An arginine on a surface loop, with a second arginine right beside it, is the landmark of this site on mRNA interferase, a bacterial RNA-cutting protein. The binder is a nanobody, numbered sequentially along its chain. All structures and binding effects here come from computer modelling, not from measurement.

Target: MILRGEVWLADLDPHRGSDAAKQRPVVIVSNDGANAAASRLETGVVTVVPVTSNVARVLPFQVALTPPDSGLRRESKAQAEQVRSIDVGRLGSRLGRLSPTALWQVDEALRLHLAL

Starting nanobody: EVQLVESGGGLVQAGGSLRLSCVASGITDGDNLMAWYRQPPGNERDWVATIYDDATMYADSVKGRFTVSRDNAKNTLYLQMNSLEPEDTATYYCWDEDNKIWGQGTLVTVSS

The target's arginine pair, Arg73 and Arg74, faces aspartates on the nanobody's binding loops, CDR1, CDR2 and CDR3. CDR2 also covers the target's Leu9, Pro25 and Leu95. Each mutant is compared with the parent, meaning the best design so far, and mutations always refer to the nanobody.

The first mutant carries Asp31Glu and Leu33Thr in CDR1. Asp31 lies against both target arginines and forms a salt bridge with Arg73, while Leu33 only grazes the target's Ala21, Gln23 and Arg74. Computed binding goes down sharply. No reliable complex emerges, so contacts cannot explain the loss.

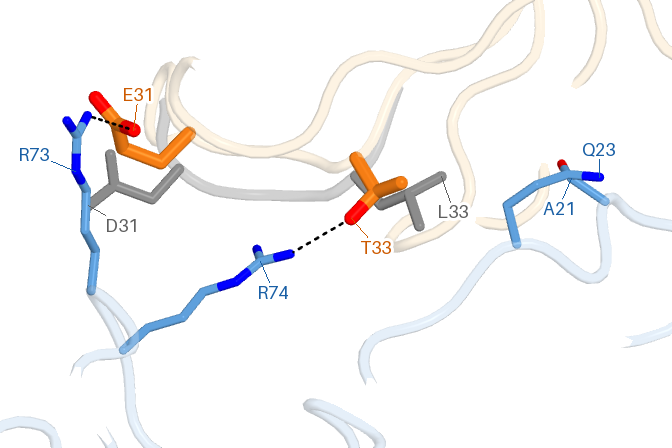
Asp31Glu and Leu33Thr near target Gln23, Arg73 and Arg74, with old side chains gray, new ones orange and target residues blue. Here and below, any dashes link polar atoms that lie close in one sampled model; the text counts only contacts that most of the models share.

Next come Met57Tyr in CDR2 and Asp98Glu in CDR3. Met57 rests on the target's Leu9, Ala10, Asp11 and Gly92; Asp98 hydrogen-bonds to target Ser53 and pairs with Arg74. The mutant is predicted to bind far worse, with no dependable placement. A rigid ring may fit poorly where flexible methionine lies.

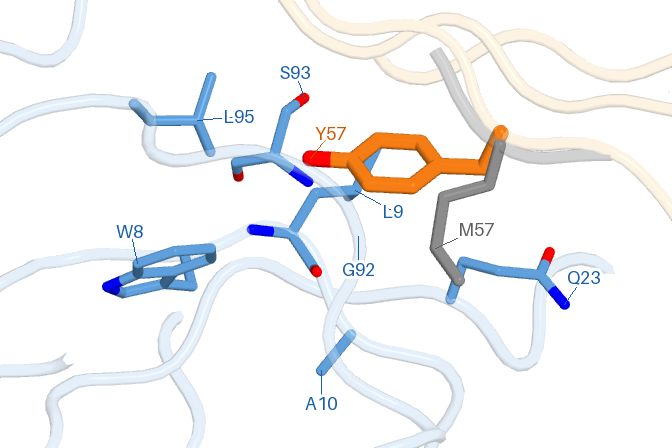
Met57Tyr beside target Leu9, Ala10 and Gly92.

Tyr52Arg changes the CDR2 ring that covers target Leu9 and Pro25, and Asp98Tyr removes an acidic partner of Arg74. The pair is expected to reduce affinity greatly. The binding geometry is unresolved, but a charge on a nonpolar patch and a forfeited salt bridge are both plausible costs.

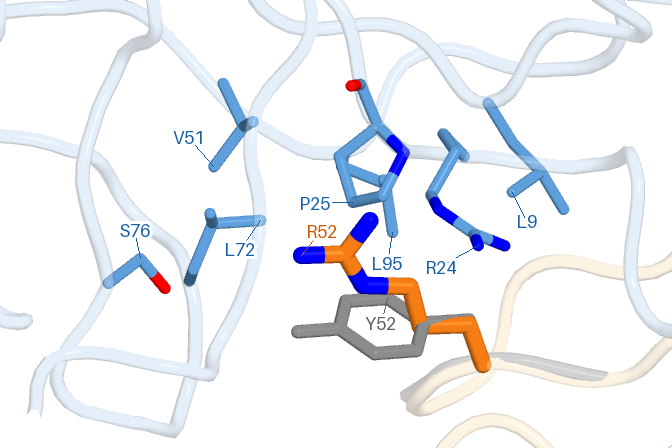
Tyr52Arg near target Leu9, Pro25 and Leu95.

Met57Ala trims the side chain over target Leu9, while Trp95Leu shrinks a CDR3 residue touching target Ala20 and Ala21. This mutant comes out far behind in the prediction. It finds no convincing position, perhaps because too much packing surface is removed.

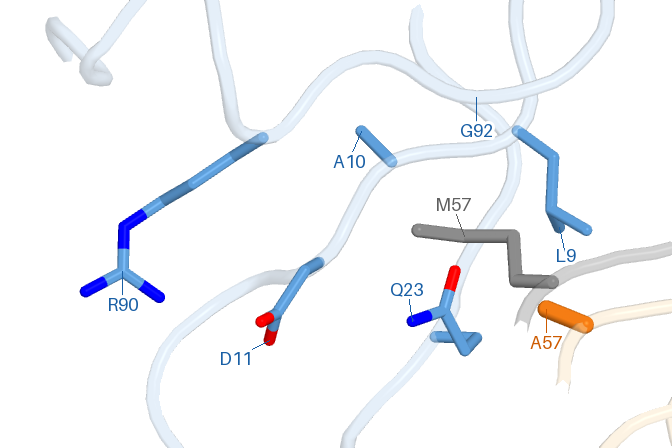
Met57Ala facing target Leu9, Asp11 and Gly92.

Asp31Glu returns, now with Asp53Leu in CDR2. Both aspartates contact target Arg73, Asp31 through a salt bridge and Asp53 through packing and a hydrogen bond to its backbone. Computed binding goes down. Glu31 keeps its salt bridge, and Leu53 touches the target's Leu72, Arg73 and Leu95 but cannot make the hydrogen bond. The nanobody's Asp29 also stops packing against Arg74. Extra nonpolar contact apparently fails to repay these losses.

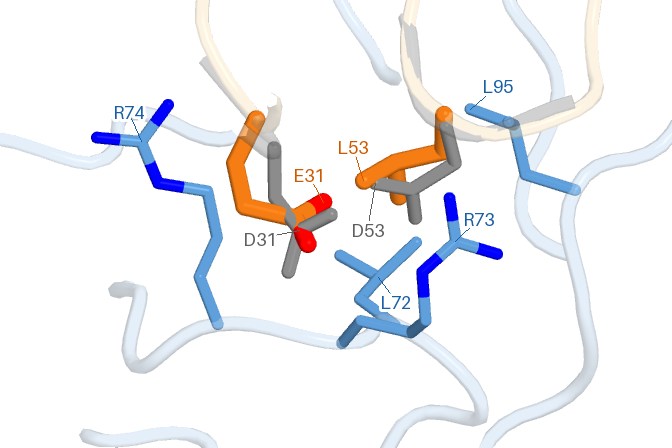
Asp53Leu and Asp31Glu around target Leu72, Arg73 and Arg74.

Tyr52Pro with Asp53Leu alters neighbors that touch target Leu9 and Pro25, and Arg73, respectively. The combination is predicted to be very harmful. No trustworthy complex forms; proline may distort CDR2 just where leucine gives up a hydrogen bond.

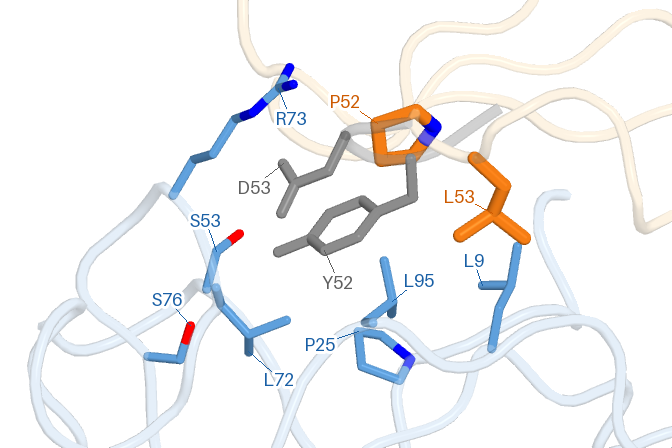
Tyr52Pro and Asp53Leu near target Leu9, Pro25 and Arg73.

Thr50Lys replaces a CDR2 residue that packs against and hydrogen-bonds to target Gln23, and Asp98Gln neutralizes a partner of Arg74. Predicted binding is much worse, and the placement is uncertain. Both mutations make the nanobody more positive, which may suit an arginine-rich site poorly.

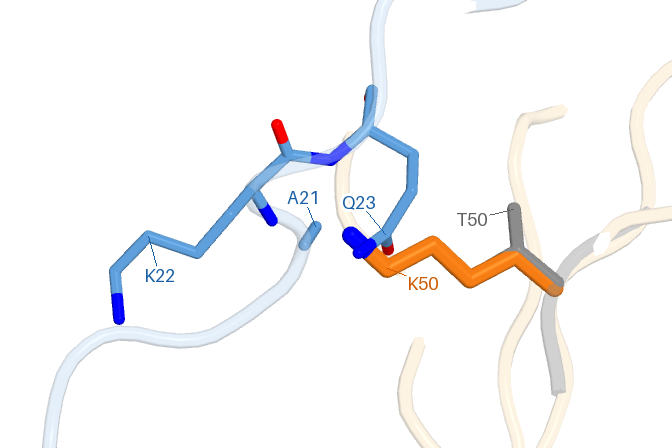
Thr50Lys beside target Ala21, Lys22 and Gln23.

Leu33Met changes a residue at the fringe of target Gln23, and Tyr52Asp changes the cover over Leu9 and Pro25. Computed binding drops steeply. There are no dependable contacts to inspect, though burying a carboxylate against nonpolar side chains is usually costly.

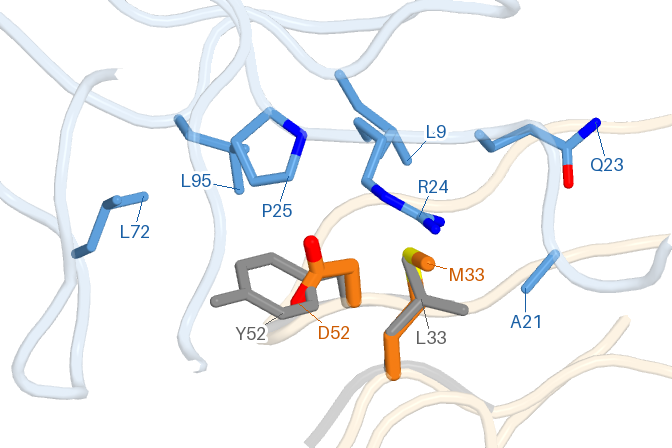
Tyr52Asp and Leu33Met near target Leu9, Gln23 and Pro25.

Asp54Tyr and Met57His put rings into CDR2, where Asp54 forms a salt bridge with target Arg73 and Met57 lies over Leu9. Together they are expected to reduce affinity severely. The nanobody has no well-defined position, possibly from lost charge pairing, an awkward ring at 57, or both.

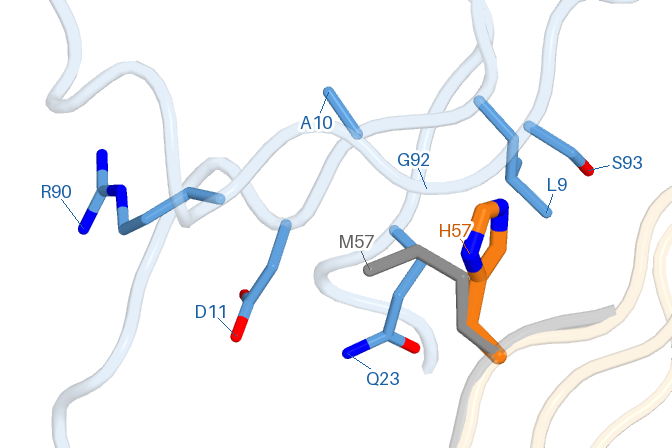
Met57His beside target Leu9, Asp11 and Gly92.

Thr50Tyr and Asp98Met replace polar partners of the target's Gln23 and Arg74. The mutant falls far behind in the prediction, without a credible complex. Tyrosine may crowd Gln23, and methionine cannot form a salt bridge.

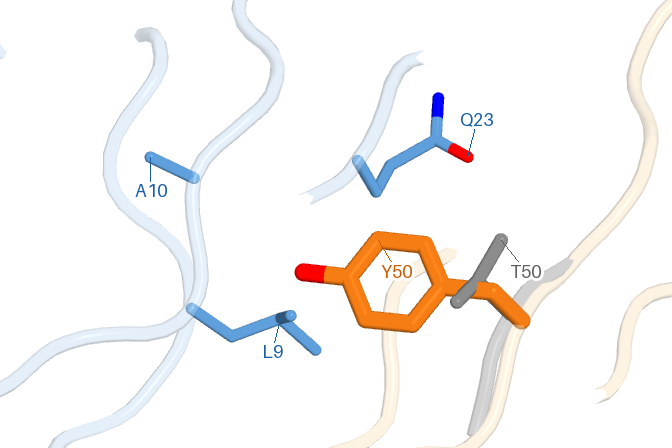
Thr50Tyr near target Leu9, Ala10 and Gln23.

Tyr52Leu changes the ring on target Leu9 and Pro25, while Glu97Asp shortens a CDR3 residue paired with target Arg24. This mutant is predicted to bind better and becomes the parent. Leu52 keeps the ring's contacts and adds target Leu95, and Asp97 retains the salt bridge. A branched aliphatic side chain may fit this patch more snugly, although either mutation could be responsible.

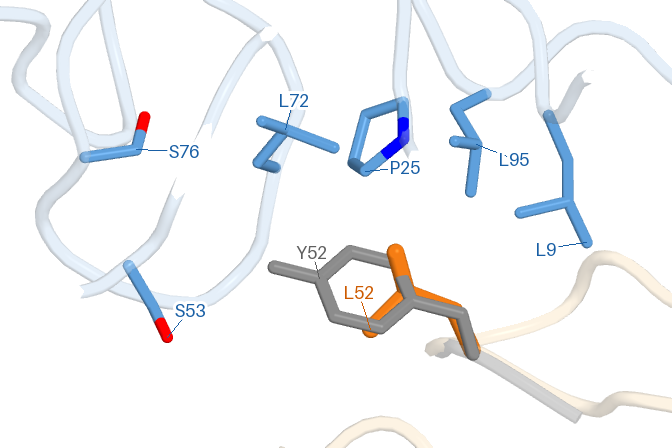
Tyr52Leu among target Leu9, Pro25 and Leu95.

Leu52Tyr restores the ring over the target's Leu9, Pro25 and Leu95, together with Leu33Met at a position just brushing Leu9, Ala21 and Gln23. Computed binding goes down. Tyr52 touches the same residues as leucine, so reaching Leu95 cannot be the whole explanation. Met33 packs against Gln23 and the nanobody's Glu44 meets target Gly17, but its Thr56 loses a hydrogen bond to target Ser93. The result fits a preference for leucine at 52 without isolating it.

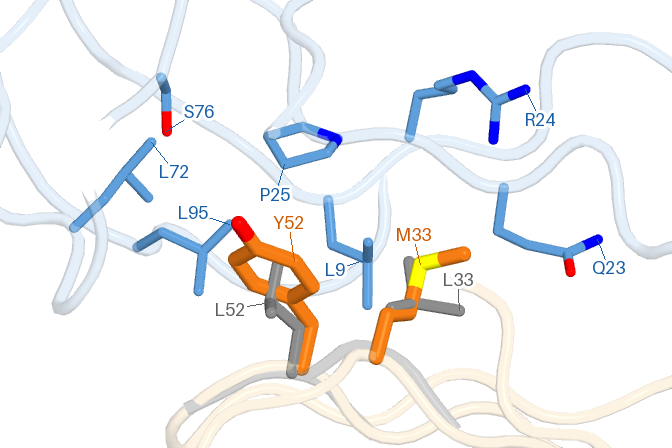
Leu52Tyr and Leu33Met near target Leu9, Gln23 and Pro25.

Leu33Glu charges that same marginal position, and Asp97Met replaces the salt-bridge partner of target Arg24. The pair is predicted to be strongly harmful. Both new side chains merely skim the target, although the nanobody's Asp98 regains its hydrogen bond to Ser53. The lost bridge may contribute, as may a glutamate left without a firm partner.

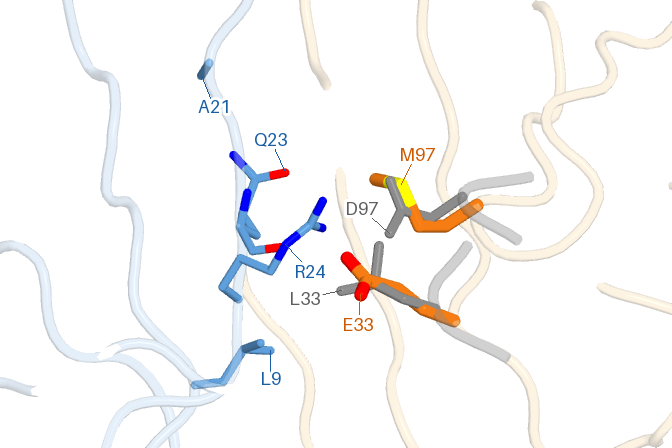
Leu33Glu and Asp97Met near target Gln23 and Arg24.

Asp31Gln alters a residue that pairs with target Arg73 and makes a backbone hydrogen bond with Arg74. Its companion, Lys100Trp, removes a CDR3 positive charge near target Arg24. The mutant is predicted to bind much worse. Gln31 still lies against the arginines but loses those polar links, and Trp100 makes no lasting contact. Relieving repulsion should help, so the missing charge at 31 is the likelier cause.

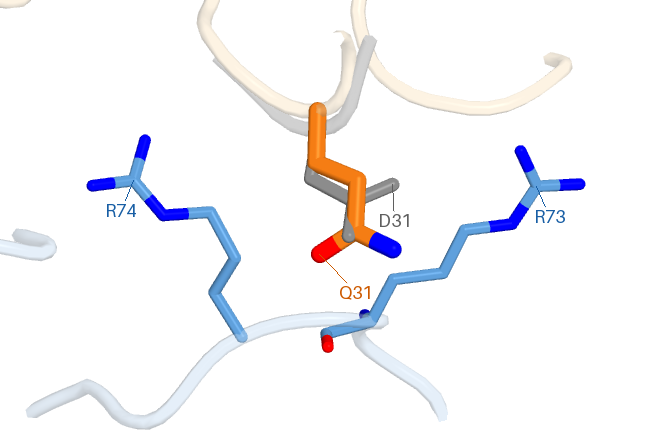
Asp31Gln against target Arg73 and Arg74.

Asp53Glu lengthens the residue bonded to the backbone of target Arg73. Met57Val shortens the one now touching the target's Leu9, Ala10, Asp11, Arg90 and Gly92. The mutations are expected to enhance affinity, and both pass into the parent. Glu53 keeps the hydrogen bond, adds a salt bridge to Arg73 and reaches Leu72 and Leu95, seemingly offering leucine's packing without its polar sacrifice. Val57 contacts Leu9, Gln23 and Gly92.

Elsewhere, the nanobody's Trp47 meets target Asp11, Thr56 bonds backbone to backbone with Ser93, and Lys63 bonds to the backbone of Gly89. Its Tyr37 releases target Ala21, while Asp97 and Lys100 lose their attraction and repulsion with Arg24, suggesting that the Arg24 bridge is dispensable here. Neither mutation can take sole credit.

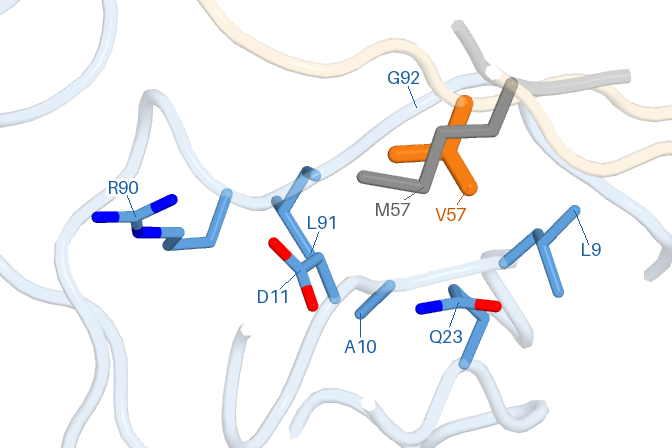
Met57Val beside target Leu9, Gln23 and Gly92.

Leu52Val shortens the side chain on target Leu9, Pro25 and Leu95, and Asp54Arg reverses a charge paired with Arg73. Computed binding goes down heavily. Val52 no longer reaches Leu95, and Arg54 presses against the like-charged Arg73. The nanobody shifts, gaining contacts with target Ala20, Arg24 and Arg74 but losing the hydrogen bonds from its Trp47 and Thr50 to Gln23. Repulsion and thinner packing probably both contribute.

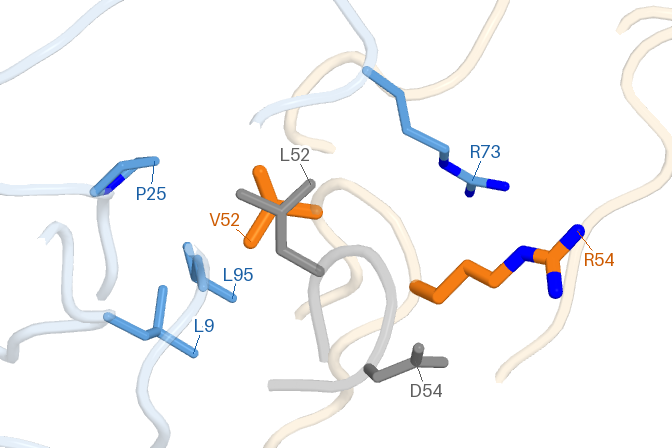
Leu52Val and Asp54Arg near target Leu9, Arg73 and Leu95.

The best design overall carries Tyr52Leu, Asp53Glu, Met57Val and Glu97Asp. It comes out far ahead of the starting nanobody in the prediction, with a confidently modelled interface.

Final nanobody: EVQLVESGGGLVQAGGSLRLSCVASGITDGDNLMAWYRQPPGNERDWVATILEDATVYADSVKGRFTVSRDNAKNTLYLQMNSLEPEDTATYYCWDDDNKIWGQGTLVTVSS

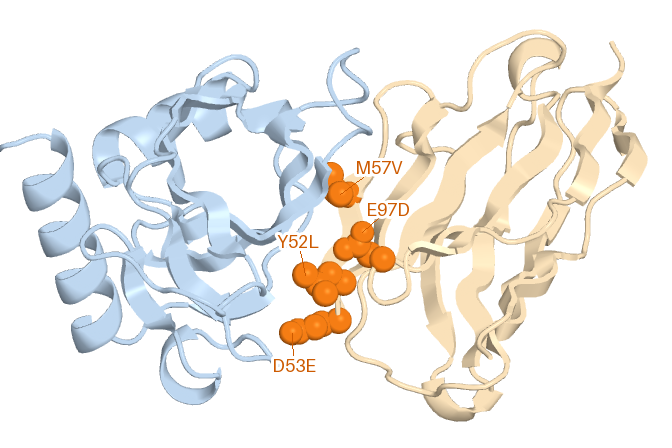
The final complex, with the target pale blue, the nanobody pale orange and the mutated side chains as orange spheres.

The predictions favor a binder that surrounds the target's arginine pair with acids: Asp31, Glu53 and Asp54 for Arg73, and Asp29 and Asp98 for Arg74. Position 53 does best with a side chain long enough to pack while still making polar bonds. Against the target's Leu9, Pro25 and Leu95, they favor leucine at 52, with the compact nonpolar Ala55 and Val57 alongside. The nanobody's Trp47 and Thr50 hold target Gln23, and its Thr56 and Lys63 secure the backbone at Ser93 and Gly89.

They disfavor neutralizing or reversing the acids facing Arg73 and Arg74, putting charge or proline at 52, placing long or bulky residues at 50 or rings at 57, and replacing Leu33. Because every mutant carries a pair of mutations, these preferences are firmer as a pattern than at any single position.